Side-chain replacements in a minibinder against an archaeal VapC toxin

The target was an archaeal VapC family toxin from a type II toxin-antitoxin system, possibly one domain of the full protein. All structures and binding outcomes described here were computed, and none was measured.

Target sequence: MRKNPMRLLDSFAWIEYFMGSERGAKVRDYVEGDNPPYTPSICLTEIKSKYLRERKDPTTRIELITERSFIVPIGKEIALLASDIKQKYKLHTIDAVIYATAQHKKLILVTGDKHFKDLPNVEMI

Starting minibinder, 91 residues: SELERLRARVRRDVADVREKLAAPERAAGDERARRSGGLASARRLLIIALQLELINIQDEANAAGGPSPENRSAIEETKRQLAEQLRLQKQ

Structure prediction before any mutation:
């Protein structure tokens, strides 16, 4: 039986899920399915900051993310890999960290950010 | 609207899970449905649905400049239900 790779959800994916948007419908399949997705720890910063700027209480959203996904910290290996990825794909630093997390953990990155569009192992929503 | 569709789905999911939790576990033709796995999956979906419901009610209240008495009551009830389900999940 062919092994299906697990998914890494970035901030874009989570926000679409919470909005209940059409693009978020595919994210819902990962969040509410049997196999928990992964979330880069840096995306917790991005998500919390977004809702704080909108003067919304982020508590329940953050609880849902941390209860429903595996949070991947930025360790030494991911941090150094992100430098190589930033140079190779000309990504901004945060995007490079997100992609490095996916590559290091052998995950498919789920995102709507067009900066990732043509990179390998990316699922555009 | 997508928000209205999401809320309708959440309400349906809550009702479905509550029915499964109230009924004897024997209905599915799959023995797995009688195991803790099937119950755990249903509870997980209920917890998610309650969290999304809470988010939506709180966002509506914020957009309106604060909760109405109805919003305040719904927030409290949803929080109570969520806390109970989280407690049961840890058993």
């Amino acid at each position: 039986m062919r092994k299906n790779p697990m998914r890494l959800l970035d901030s874009f994916a989570w926000i679409e899920y919470f909005m209940g948007s059409e693009r978020g419908a595919k994210v819902r399949d990962y969040v509410e399915g049997d196999n928990p997705p992964y979330t880069p720890s840096i995306c917790l910063t991005e998500i919390k900051s977004k809702y704080l700027r909108e003067r919304k209480d982020p508590t329940t959203r953050i609880e849902l993310i941390t209860e429903r996904s595996f949070i991947v910290p930025i360790g030494k290996e991911i941090a150094l890999l992100a430098s190589d990825i930033k140079q190779k794909y000309k990504l901004h630093t945060i995007d490079a960290v997100i992609y490095a997390t996916a590559q290091h953990k052998k995950l498919i990155l789920v995102t709507g950010d067009k900066h990732f569009k043509d990179l390998p192992n990316v699922e555009m929503i | 609207s997508e928000l209205e569709r999401l809320r309708a789905r959440v309400r349906r999911d809550v009702a479905d899970v509550r029915e499964k939790l109230a009924a004897p576990e024997r209905a599915a033709g799959d023995e797995r449905a009688r195991r803790s796995g099937g119950l755990a999956s249903a509870r997980r979906l209920l917890i998610i649905a309650l969290q999304l419901e809470l988010i939506n009610i709180q966002d509506e209240a914020n957009a309106a400049g604060g909760p109405s008495p109805e919003n305040r009551s719904a927030i409290e009830e949803t929080k109570r239900q969520l806390a109970e389900q989280l407690r049961l999940q840890k058993q």

The site comprised the target's helical residues Y17, F18, R28, V31, E32, E54, T60, R61, E63, L64, E67 and R68 and loop residues G33, D34, R55 and K56. The binder initially lay across it with helix 2, supported by helix 1. Each variant was built from and compared with the baseline, the best design up to that point. Replacements always refer to the binder.

1. E2D+N62S on the target: predicted to be a probable wash. In helix 1, E2 had rested against target S21, whereas the shorter D2 only grazed M19. In helix 2, N62 had brushed target R55 and K56, and S62 brushed only R55. These light contacts apparently contributed little.

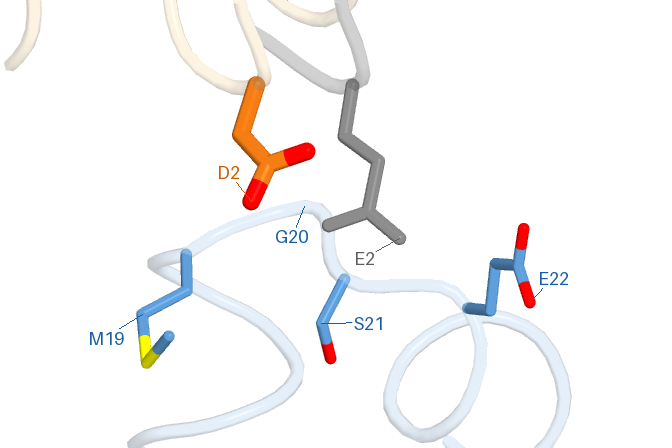
E2D near target M19, G20, S21 and E22, with the old side chain gray, the new one orange and target residues blue. In every panel, a dashed line is a polar contact in that particular model; some don't hold up in repeat predictions, and the text doesn't count them.

2. The binder was altered by I55M+D59T, and its predicted grip was greatly loosened. In helix 2, I55 had nestled against target F18, T60 and R61, while D59 formed salt bridges with K56 and R61. The variant could not be placed reliably. Removing the acid opposite a basic patch while reshaping a hydrophobic contact plausibly undermined this end of the helix.

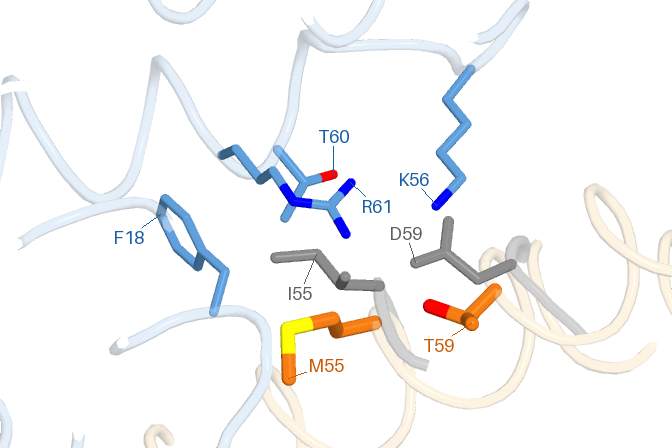
I55M+D59T overlaid on the baseline pose, with target F18, K56, T60 and R61.

3. Modelled binding of Q51Y+N62H showed a gain over the baseline. Q51, in helix 2, had touched target T60 and L64 and hydrogen-bonded to E67; Y51 lay against E63, L64 and E67. H62 turned the glancing contacts with target R55 and K56 into close ones and hydrogen-bonded to the target's E54 backbone. Binder Q58 gained a hydrogen bond to target T60, and binder L86 and Q89 reached E67. Binder E2 and L52 left target S21 and F18, respectively, and binder R9 lost its salt bridge to E32. The rings may have covered the surface better than the amides, although their effects were not separated. Both were carried forward.

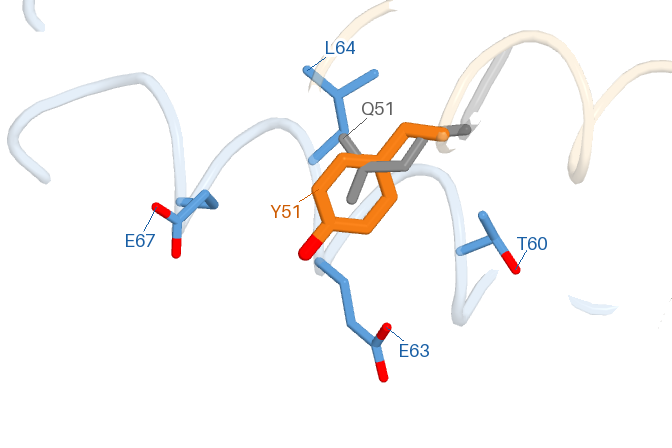
Q51Y with target T60, E63, L64 and E67.

4. R12E+Y51S versus the baseline: predicted to be weaker. Position 12, in helix 1, made no lasting contact with either side chain. S51 kept target L64 but lost E63 and E67, and binder R44 lost its hydrogen bond to the target's G33 backbone. Serine was probably too small to span the patch.

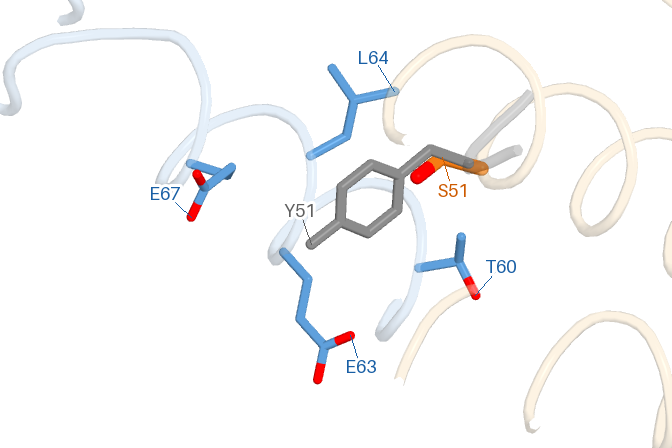
Y51S with target T60, E63, L64 and E67.

5. R44Q+D59K pushed predicted binding sharply downward. R44, in helix 2, had hydrogen-bonded to the backbone of target E32 and G33, formed a salt bridge with D34 and leaned against R68 despite their like charges. D59 had paired with target R61. No dependable complex emerged, possibly because Q44 lacked the charge to pair with D34 and K59 set a positive charge against R61.

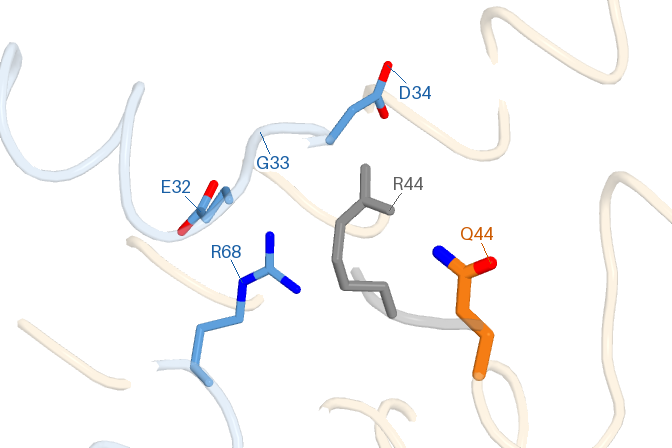
R44Q overlaid on the baseline pose, with target E32, G33, D34 and R68.

6. A15E+A49R on the target: probably a wash in the model. Neither alanine had made a steady contact, nor did E15 in helix 1. R49, in helix 2, formed a salt bridge with target E32 but also approached R28, so attraction and repulsion may have cancelled.

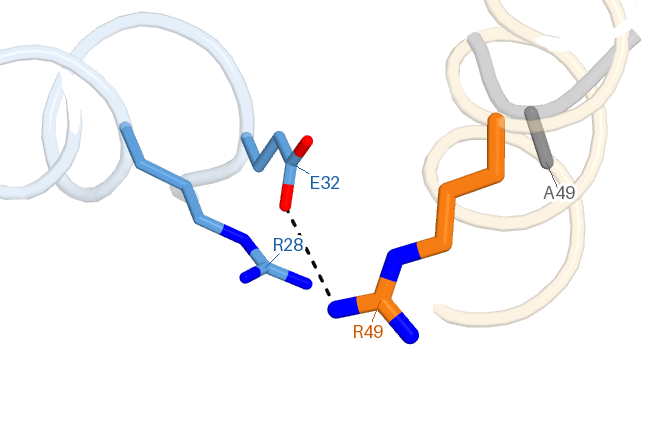
A49R with target R28 and E32.

7. The binder was altered by R9A+I55Y, which loosened its computed grip. A9, in helix 1, gave up arginine's proximity to target R28. Y55 kept isoleucine's partners and hydrogen-bonded to the target's F18 backbone. Binder L6 and D59 gained contact with target G20 and K56, respectively, but binder L52 left L64, and H62 lost both K56 and its backbone hydrogen bond. The bulkier ring may have shifted the helix at its neighbors' expense.

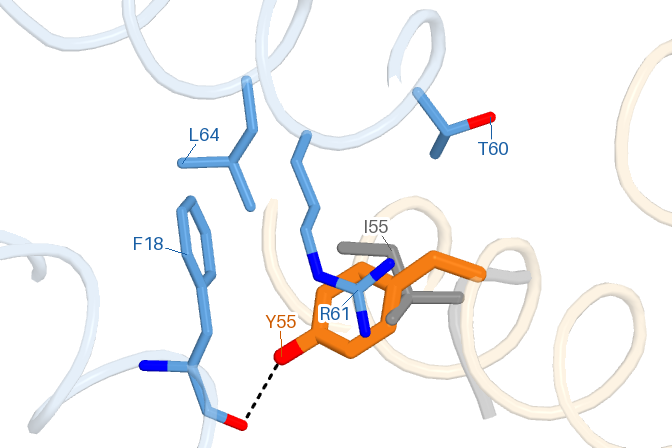
I55Y with target F18, T60, R61 and L64.

8. Predicted binding of R5D+Q89M was at parity with the baseline. Position 5, in helix 1, had no persistent contact before or after. In helix 3, M89 merely brushed target E67, to which Q89 had hydrogen-bonded, while binder R9 regained its salt bridge with E32. The hydrogen bond was either dispensable or compensated.

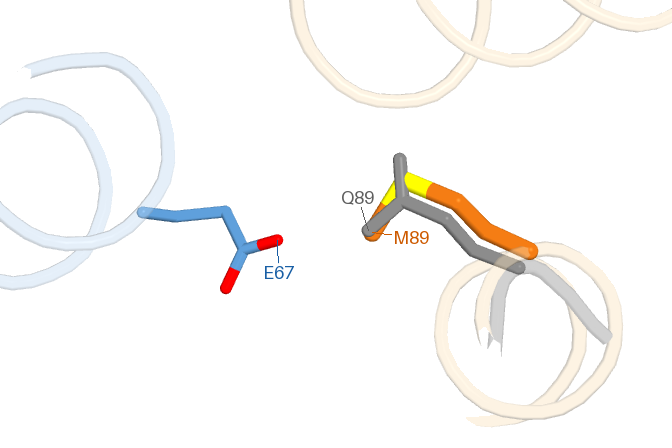
Q89M with target E67.

9. L6R+R9Y versus the baseline: predicted to be much weaker. In helix 1, L6 had skimmed target F18 and M19, and R9 had sat near R28. The variant's position on the target was uncertain. Such sparse contacts did not explain so large a loss, though placing arginine beside hydrophobic residues may have contributed.

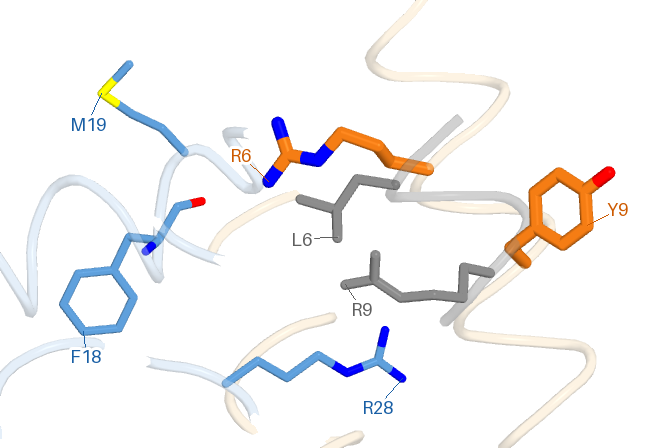
L6R+R9Y overlaid on the baseline pose, with target F18, M19 and R28.

10. I48M+I55R drove modelled binding far downward. In helix 2, I48 had lain against target E32 and R68, and I55 against F18, T60 and R61. No reliable arrangement was found. Methionine is more flexible than isoleucine, and R55 on the binder would have brought positive charge next to target R61; either could have disturbed the fit.

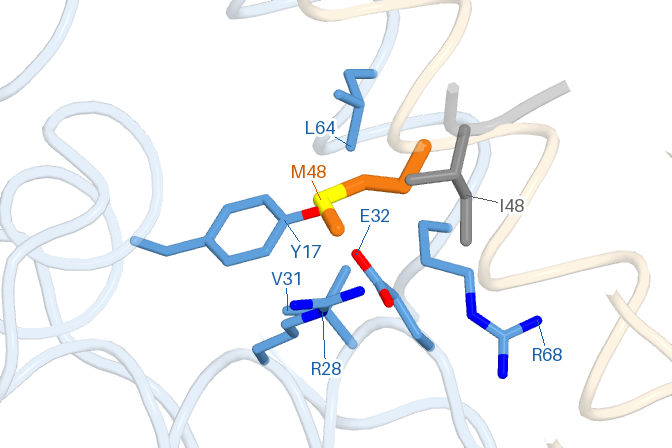
I48M overlaid on the baseline pose, with target Y17, R28, V31, E32, L64 and R68.

11. R44K+Y51L on the target: a probable impairment, as computed. K44 stayed near target R68 but lost arginine's backbone hydrogen bonds and D34 salt bridge, suggesting that charge alone could not replace the guanidinium group. L51 touched target T60, E63 and L64 but not E67. Binder I47 took over contact with E67 from L86, and binder D59 gained a salt bridge with K56, evidently without offsetting the losses.

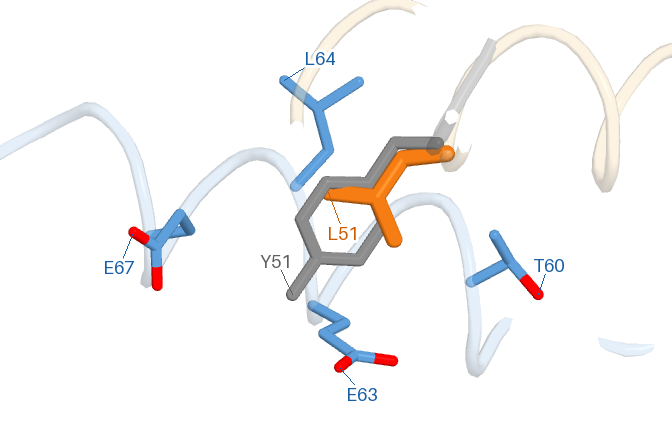
Y51L with target T60, E63, L64 and E67.

12. The binder was altered by R9K+Y51I, and its expected grip was greatly loosened. K9 remained beside the like-charged target R28 and now pressed against it. Of tyrosine's partners, I51 kept only target L64. Binder I47 again displaced L86 as a partner of E67, and binder R44 and H62 lost their hydrogen bonds to the G33 and E54 backbones. Like serine and leucine, isoleucine appeared to lack tyrosine's reach.

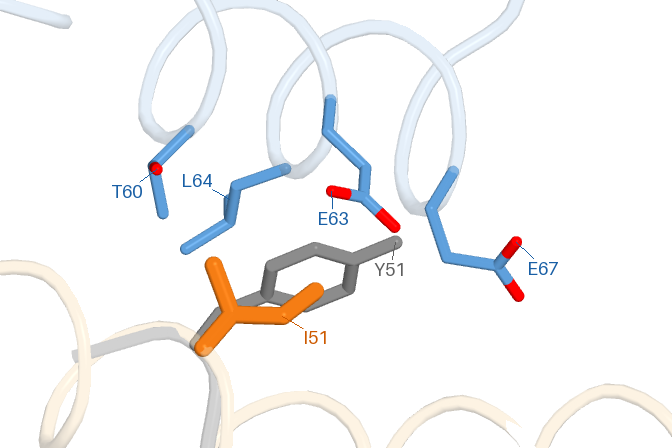
Y51I with target T60, E63, L64 and E67.

13. Modelled binding of L54F+I55M showed a loss relative to the baseline. In helix 2, F54 touched target T60 as leucine had. M55 retained target F18 and R61 but lost T60, hinting that branched isoleucine filled this spot better, although F54 may have shared the cost.

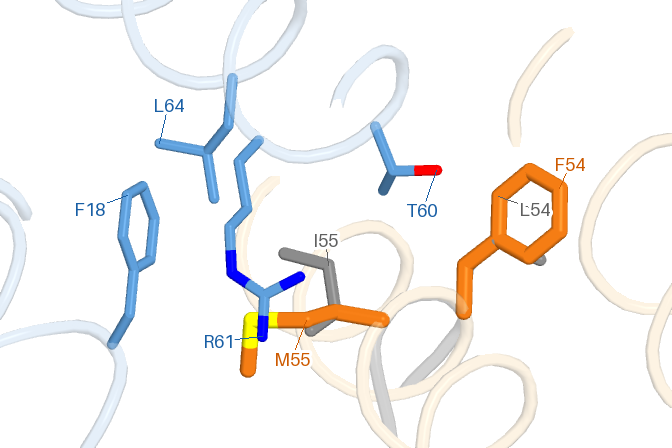
L54F+I55M with target F18, T60, R61 and L64.

14. D13Q+I55E versus the baseline: computed to be far weaker. D13, in helix 1, had formed a salt bridge with target R28, which neutral glutamine could not reproduce. E55 put a charge where isoleucine had met target F18. The model gave no trustworthy placement, and either replacement could have been responsible.

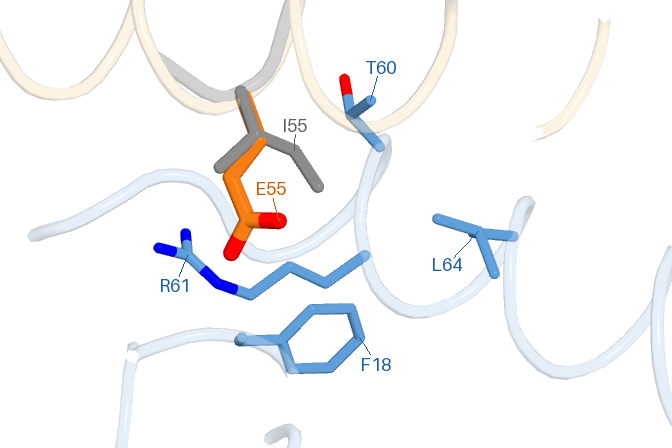
I55E overlaid on the baseline pose, with target F18, T60, R61 and L64.

15. R44L+I48W pushed predicted binding steeply downward. L44 retained none of arginine's contacts. W48 kept target E32 and R68 and added E67, but binder L86 and Q89 lost E67, and binder L52 lost L64. Leucine could not bond to the target's loop, and tryptophan may have crowded out neighboring contacts.

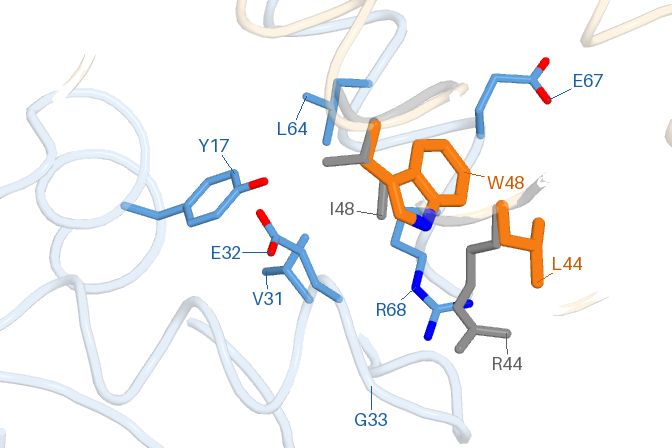
R44L+I48W with target Y17, V31, E32, G33, L64, E67 and R68.

16. E53Y+I75M on the target: a probable improvement in predicted binding. Neither position 53 in helix 2 nor position 75 in helix 3 touched the target steadily, before or after. Elsewhere, binder R9 and D59 regained salt bridges with target E32 and K56, respectively. Direct contacts did not explain the gain, which may have reflected a subtle adjustment of the binder's helices. Both replacements were kept.

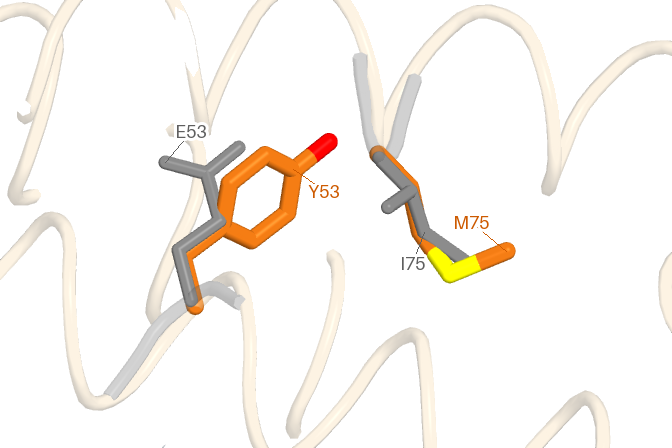
E53Y+I75M, with no target residue near enough to be drawn.

The best design overall carried Q51Y+E53Y+N62H+I75M. Its interface was modelled with confidence, and its predicted binding was far better than that of the starting design.

Final sequence: SELERLRARVRRDVADVREKLAAPERAAGDERARRSGGLASARRLLIIALYLYLINIQDEAHAAGGPSPENRSAMEETKRQLAEQLRLQKQ

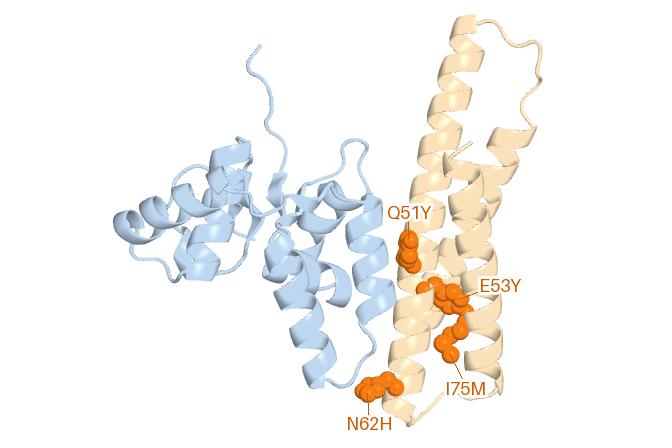
The final complex, with the target pale blue, the binder pale orange and side chains differing from the start as orange spheres.

Because replacements came in pairs, preferences at single positions remained inferences. The predictions favored an interface carried by binder helix 2, with a hydrophobic middle: isoleucine at 48 against target E32 and R68, tyrosine at 51 across E63, L64 and E67, leucine at 52 against Y17 and L64, and isoleucine at 55 against F18, T60 and R61. They favored polar anchors on either side: arginine at 44 for the target's G33 backbone and D34, aspartate at 59 for K56 and R61, and histidine at 62 for the E54 backbone, R55 and K56. Binder R9, paired with target E32, also appeared worth keeping. The predictions argued against smaller side chains at 51, charged, bulkier or more flexible ones at 55, longer or bulkier ones at 48, and any tested departure from R9, R44 or D59.